Client: The target is UPF0235 protein KDK74_05485, from Opitutaceae: MNSCLITIKAVPNAARSEIIGWMGDVLKVRLKAPPVDGKANAELCRFLAATLGLPKSAVTLATGGSSREKRVRIEDLTLDEVHRQITRP

The starting antibody Fv, its heavy (HC) and light (LC) chains each numbered sequentially, is: VH: EVQLQQSGAELVRPGALVKLSCKASGFSSTDYQIHWVKQRPEQGLELIGWIVMEYEYPIYDPKFQDKASITADTSSNTAYLQLSSLTSEDTAVYYCARRTTKAIDYWGQGTTLTVSS VL: DIKMTQSPSSMSASLGESVTITCKASRDLSSYLSWYQQKPWKSPKTLIYYANKLHDGVPSRFSGSGSGQDYSLTISSLESDDTATYYCLQTSGIPWTFGSGTKLELK

Folding the sequences together gives this model.
Amino acid sequence: MNSCLITIKAVPNAARSEIIGWMGDVLKVRLKAPPVDGKANAELCRFLAATLGLPKSAVTLATGGSSREKRVRIEDLTLDEVHRQITRP
Amino acid sequence: EVQLQQSGAELVRPGALVKLSCKASGFSSTDYQIHWVKQRPEQGLELIGWIVMEYEYPIYDPKFQDKASITADTSSNTAYLQLSSLTSEDTAVYYCARRTTKAIDYWGQGTTLTVSS
Amino acid sequence: DIKMTQSPSSMSASLGESVTITCKASRDLSSYLSWYQQKPWKSPKTLIYYANKLHDGVPSRFSGSGSGQDYSLTISSLESDDTATYYCLQTSGIPWTFGSGTKLELK
């Protein structure tokens, strides 16, 4: 099974969680969660897993816990497959 | 037990709008997707799109992006498929189906839509 | 779009025999392929997911195999109740596409 790392630009405190789009290989995501106590990080992983149709454990934060720019590990998909699975606005 | 109960058959005129429903019961989680699938007579199955129930976030097949609107009411575990500008090509059976992993695990009974002038 | 070529389009077989239905994809699916059974006048039923994983409650005489672009469903020890149309579905990329179906009829 393949996995990948993707770079996320997170925008917390949004009205709803949603994909904004790709900026090159960086995925910009709005998150309905405050940027405190790991809440935005948990929401990011939960939202991406749900969007990709993966188990919640398949999407984990790799780096950038306190940063708006984060690296997320996604199990069972290559980077190309993630691009193909995510609908662009 | 898990059930997907779809709304009843519809007979509508061309140009009309229809909203079909799919109510999930028999489980308490919202971490699933509801997929909408079209099947015309003598034709195969076509994915329309799905909705991530927890987030009420729809994803569409590009072919249906201007035809279909997928919504949900997470509090009632109900997903909806709205079809607009109906033509005879929209006459089909429409299925909802649940996905909780990389597999669809339950299908609704289907809703027959007939578009007749 | 990923094109799914399912074959054969129809077949007849005898009780107790084994049959194999194939789906060929235009790209590597990385095993994101599933199989469905649809009996006349019924909704589809999930048989196999992730190329070779048996869905709960499905008899072990159904099996899936393949990788990359080539996948197969094998039904052994055919029963009259296996009369149905079988579909594959790729979930490797949007838009997700079904195979065209294989009608299986028991003699």

Consultant: Every structure and outcome here reflects a computed prediction rather than a laboratory measurement.

Client: What is the predicted effect of LC Thr91→Ile on binding?

Consultant: Neutral, so the starting design remains the current lead. This CDR-L3 position loses its backbone hydrogen bond to target Gln85, and LC Tyr32 leaves target Leu77. Neither contact seems essential.

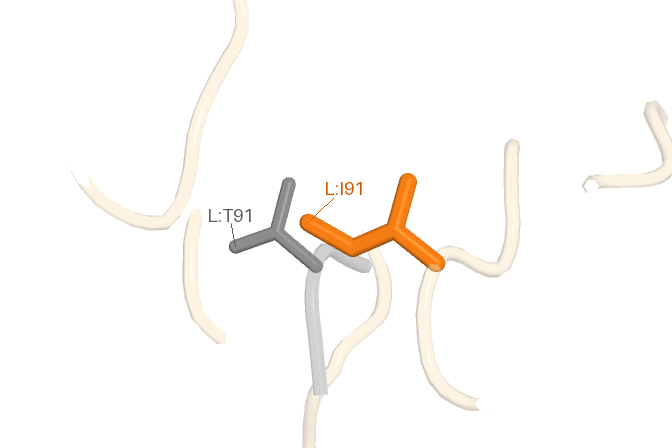
LC Thr91→Ile, with the old side chain gray and the new orange; target residues, otherwise blue, are too distant to draw. These views use one predicted model apiece and draw its polar contacts as dashes; a bond that most other predictions lack is treated as absent in the text.

Client: Is HC Arg99→Tyr expected to bind more tightly or more loosely?

Consultant: Neither, so the lead stays. In CDR-H3, a hydrogen bond to target Gly53's backbone gives way to packing. HC Lys102 gains a backbone hydrogen bond with that glycine and a salt bridge with target Asp76, perhaps compensating.

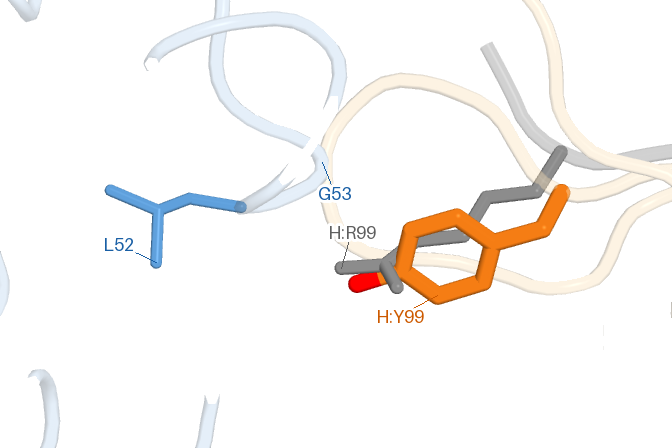
HC Arg99→Tyr beside target Leu52 and Gly53.

Client: With HC Val52→Trp/Thr101→His, is predicted binding increased, decreased or unchanged?

Consultant: Decreased. The valine rests against target Ala50 and the threonine grazes target Gly53, but the variant cannot be placed reliably. Larger rings may crowd the surface, though neither can be blamed individually.

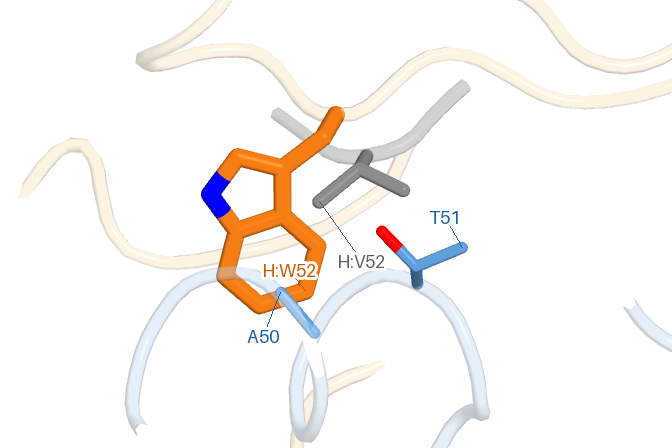
HC Val52→Trp beside target Ala50 and Thr51.

Client: Is LC Ser30→Arg/Ile94→Asp likely to hurt the interaction?

Consultant: Yes, it is predicted to. The serine hydrogen-bonds to target Glu81, while the isoleucine pairs backbones with target Arg84 and lies against Gln85. The new pose is uncertain, so contacts cannot show which added charge matters.

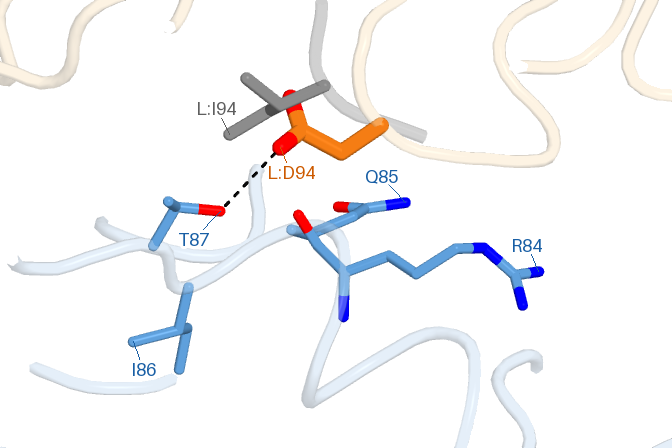
LC Ile94→Asp beside target Arg84 through Thr87.

Client: Does HC Asp31→Pro/LC Ser92→Lys favour binding or disfavour it?

Consultant: Neither, by prediction, and it is not kept. The pose shifts, with HC position 31 brushing target Arg46 instead of Lys56. LC position 92 trades hydrogen bonds to target Arg84 and Gln85 for packing against Asp76. Contacts gained and lost elsewhere may balance out.

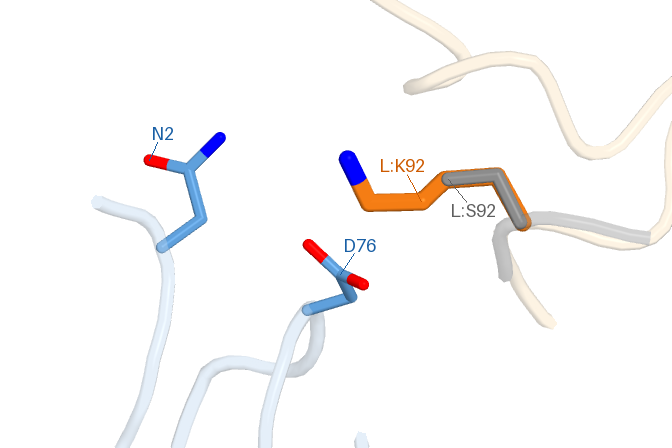
LC Ser92→Lys near target Asn2 and Asp76, with the old binder superimposed on the new pose.

Client: How does HC Lys102→Asn stack up against the current lead?

Consultant: Behind it in predicted binding, with no dependable pose. The lysine only skims target Leu54, Asp76 and Leu77, so direct contacts explain little. Its positive charge may complement that aspartate.

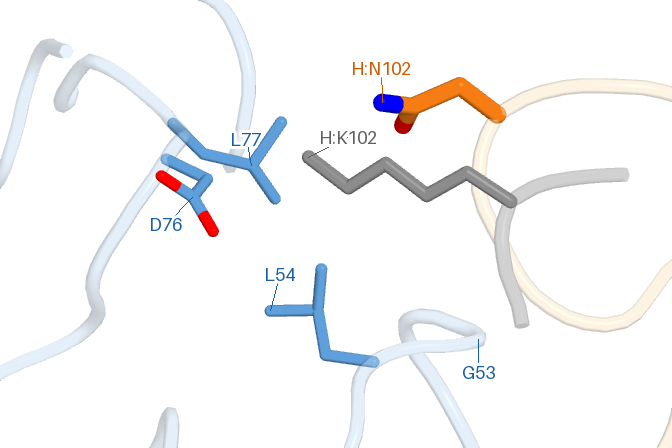
HC Lys102→Asn beside target Leu54, Asp76 and Leu77.

Client: What is the modelled effect of LC Ser92→Phe?

Consultant: Negative. Serine hydrogen-bonds to target Arg84 and, through its backbone, Gln85. The variant's placement is unclear, but a bulky ring lacking a hydroxyl plausibly suits this polar spot poorly.

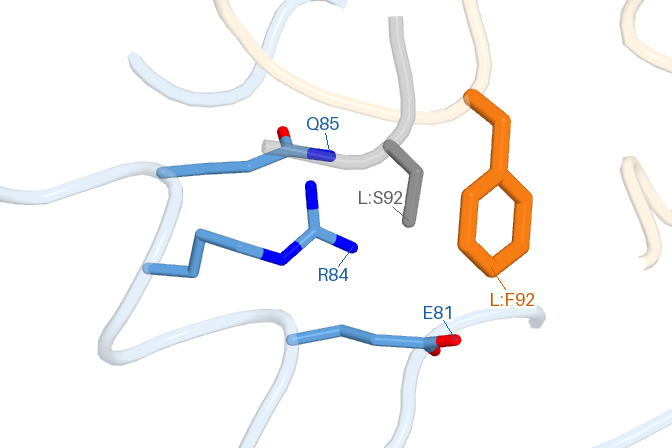
LC Ser92→Phe beside target Glu81, Arg84 and Gln85.

Client: Should HC Tyr55→Phe bind more tightly or more loosely?

Consultant: More tightly, by prediction, making it the current lead. This CDR-H2 ring loses hydrogen bonds to target Glu43 and the Phe47 backbone, yet still nestles against Ser17, Glu43, Phe47 and Ala50, and now Arg46. HC Val52 also reaches target Thr51. Burying a hydroxyl means stripping away water, a cost those bonds may not repay.

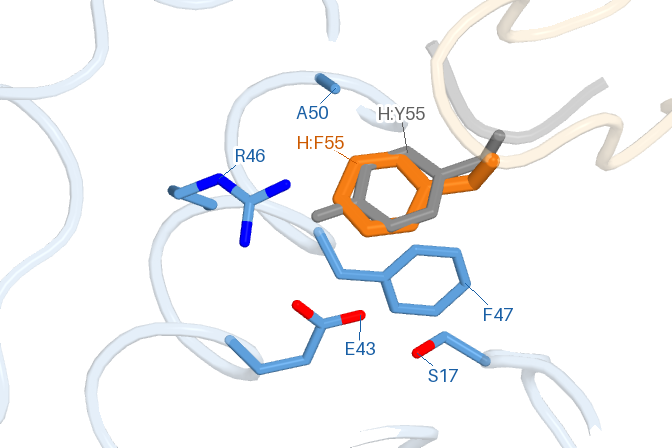
HC Tyr55→Phe among target Ser17, Glu43, Arg46, Phe47 and Ala50.

Client: How would you classify binding with HC Glu56→Trp/LC Thr91→Gln?

Consultant: Sharply decreased, in the prediction. The glutamate only brushes target Arg16, and the threonine's backbone bonds to target Gln85. No trustworthy pose emerges; added bulk or lost charge could be responsible.

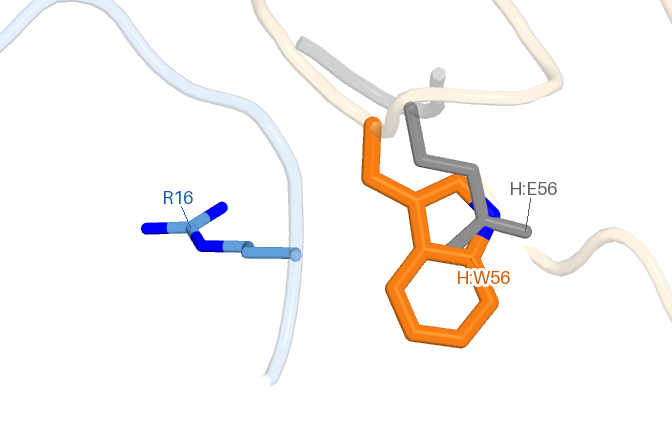
HC Glu56→Trp beside target Arg16.

Client: Is HC Phe55→Trp likely to hurt?

Consultant: Yes, predicted binding suffers greatly. Phenylalanine fits against the target helix around Phe47, whereas tryptophan leaves the pose unresolved. The site apparently accommodates a single ring, preferably without a hydroxyl, but not a fused pair.

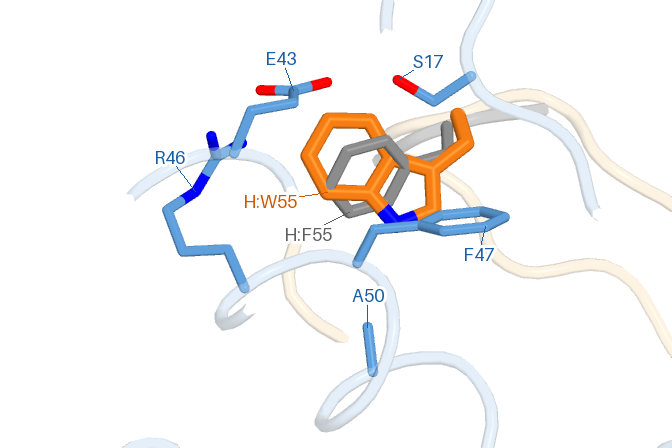
HC Phe55→Trp, overlaid on the earlier design's pose, among target Glu43, Arg46, Phe47 and Ala50.

Client: Does HC Asp31→Tyr/LC Tyr32→Lys favour binding or disfavour it?

Consultant: It is predicted to favour it, and both substitutions join the lead. Where the CDR-H1 aspartate hardly reaches target Lys56, tyrosine lies against Ala50 and Lys56 and hydrogen-bonds to the Ala50 and Leu54 backbones. In CDR-L1, lysine exchanges contacts with target Asp76 and Leu77 for a salt bridge to Glu81. Either change could supply the gain.

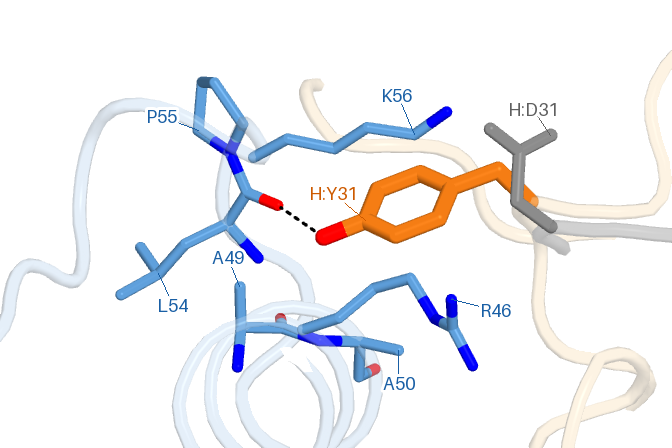
HC Asp31→Tyr beside target Ala50, Leu54 and Lys56.

Client: How does HC Tyr57→Asn/Thr101→Ile compare with that lead?

Consultant: Far behind in predicted binding. The tyrosine covers target Glu18, Ile19, Phe47 and Thr51; asparagine instead hydrogen-bonds to Arg16 and the Ser17 backbone. Isoleucine loses threonine's packing against target Leu54 and Pro55, and HC Val52 and Phe55 also shed contacts. New polar bonds seemingly cannot replace so much packing.

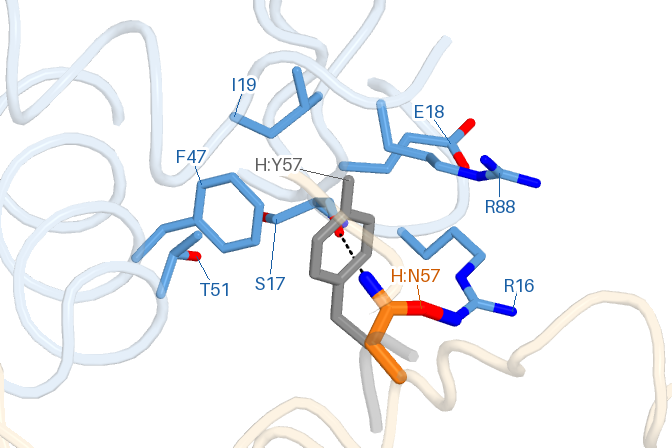
HC Tyr57→Asn beside target Arg16 through Ile19, Phe47 and Thr51.

Client: What is the computed effect of LC Ser30→Asn/Gly93→Glu?

Consultant: Positive, and both carry forward. Asparagine preserves serine's hydrogen bond to target Glu81. Glycine scarcely meets target Arg84, whereas glutamate lies against it and forms a salt bridge. That pairing is a plausible explanation, although no design separates the substitutions.

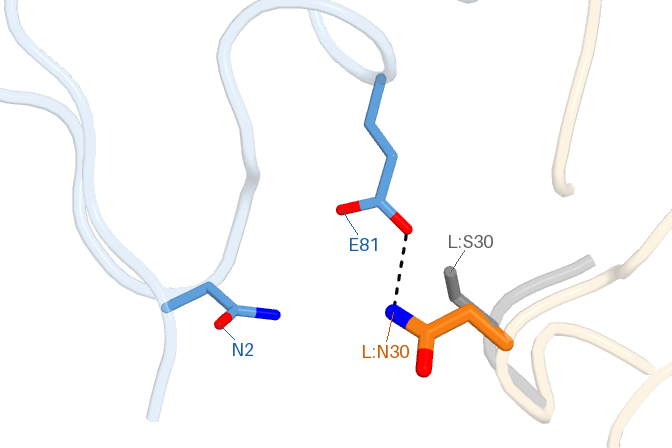
LC Ser30→Asn beside target Asn2 and Glu81.

Client: Is HC Glu54→Asp/Ile59→Thr expected to bind more tightly or more loosely?

Consultant: Much more loosely. Aspartate keeps glutamate's salt bridge to target Arg46 but not its packing, and threonine loses isoleucine's faint contact with target Thr51. HC Tyr31 also loses its hydrogen bonds to the target backbone at Ala49, Ala50 and Leu54. Shorter side chains may unsettle how the neighbouring loop sits.

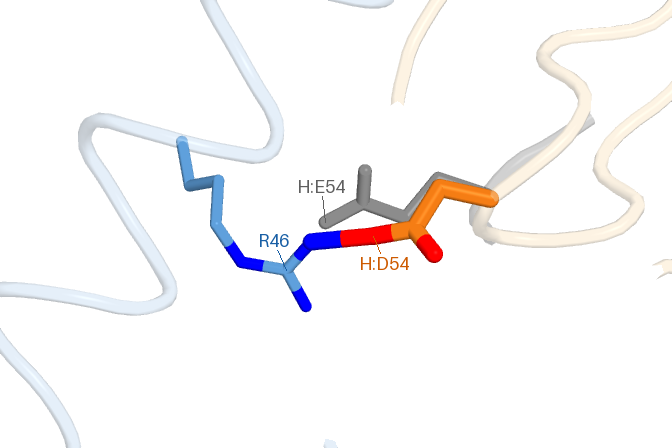
HC Glu54→Asp beside target Arg46.

Client: Is modelled binding increased, decreased or unchanged by HC Tyr31→Trp/LC Thr91→Ser?

Consultant: Unchanged, so neither is adopted. Tryptophan retains tyrosine's packing against target Arg46, Ala49, Ala50 and Lys56, but hydrogen-bonds only to Leu54. Serine, like threonine in this lead, just grazes target Gln85, and HC Tyr57 leaves target Thr51. The preserved aromatic packing may be enough.

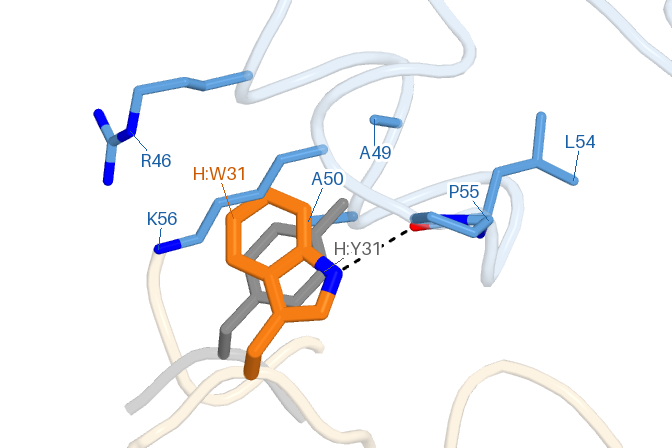
HC Tyr31→Trp beside target Arg46, Ala49, Ala50, Leu54 and Lys56.

Client: Is HC Thr101→Pro likely to hurt?

Consultant: No, predicted binding stays about the same, and the lead keeps threonine. Both residues sit against target Leu54 and Pro55, suggesting that a compact shape matters more here than the hydroxyl.

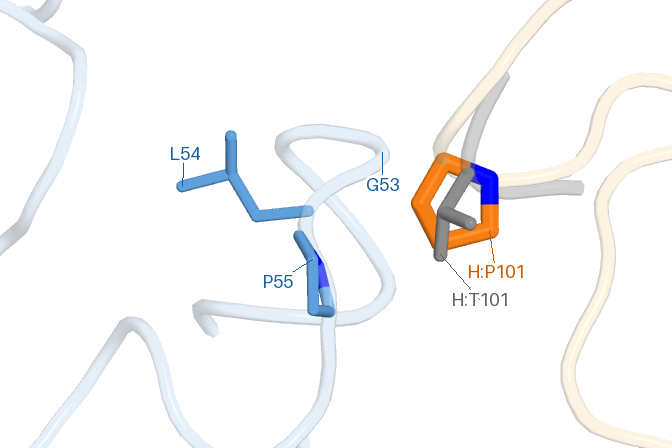
HC Thr101→Pro beside target Gly53, Leu54 and Pro55.

Client: Does LC Thr91→Ser/Ile94→Val favour binding or disfavour it?

Consultant: It favours it in the prediction, giving a new lead. Serine turns a glancing contact with target Gln85 into a backbone hydrogen bond. Valine keeps isoleucine's backbone pairing with target Arg84 and packing against Gln85, but releases Ile86; HC Tyr57 again leaves target Thr51. Smaller side chains may seat CDR-L3 better, though neither is tested alone.

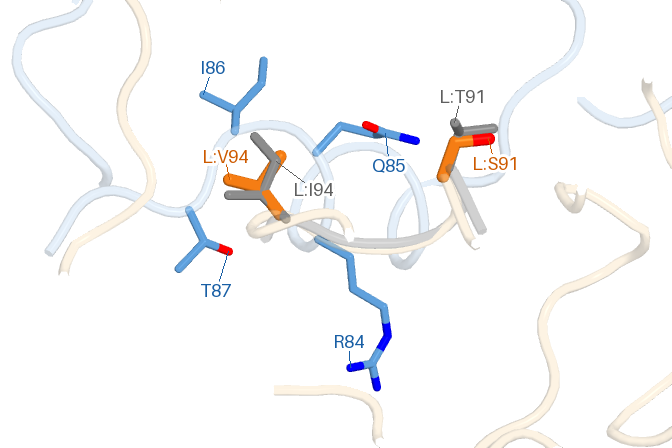
LC Thr91→Ser/Ile94→Val beside target Arg84 through Thr87.

Client: Which design comes out best overall?

Consultant: That one, carrying HC Asp31→Tyr/Tyr55→Phe and LC Ser30→Asn/Tyr32→Lys/Thr91→Ser/Gly93→Glu/Ile94→Val. It has a confidently modelled interface and is predicted to bind far better than the start: VH: EVQLQQSGAELVRPGALVKLSCKASGFSSTYYQIHWVKQRPEQGLELIGWIVMEFEYPIYDPKFQDKASITADTSSNTAYLQLSSLTSEDTAVYYCARRTTKAIDYWGQGTTLTVSS VL: DIKMTQSPSSMSASLGESVTITCKASRDLNSKLSWYQQKPWKSPKTLIYYANKLHDGVPSRFSGSGSGQDYSLTISSLESDDTATYYCLQSSEVPWTFGSGTKLELK

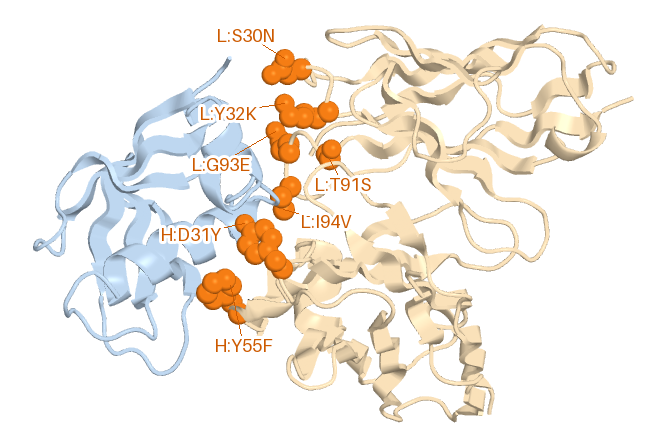
The final complex, target pale blue and binder pale orange, with side chains that differ from the start as orange spheres.

Client: What does this target want from a binder?

Consultant: The predictions favour aromatic packing around the target helix bearing Arg46, Phe47 and Ala50: phenylalanine at HC 55, tyrosine at HC 57, and tyrosine or perhaps tryptophan at HC 31. HC Gln33 bonds to that helix's backbone, HC Val52 rests against it, and HC Glu54 pairs with its arginine. Threonine or proline at HC 101 suits the adjoining target loop.

For the light chain, they favour complementary charges, with LC Lys32 facing target Glu81 and LC Glu93 facing target Arg84. Small polar LC Asn30 also bonds to target Glu81, while compact LC Ser91, Ser92 and Val94 offer backbone hydrogen bonds to target Arg84 and Gln85.

They disfavour tryptophan at HC 55, phenylalanine at LC 92 and asparagine in place of HC Lys102. Less certainly, because the evidence comes from paired substitutions, they argue against shortening HC Glu54, removing the HC Tyr57 ring, or putting tryptophan at HC 52 or 56.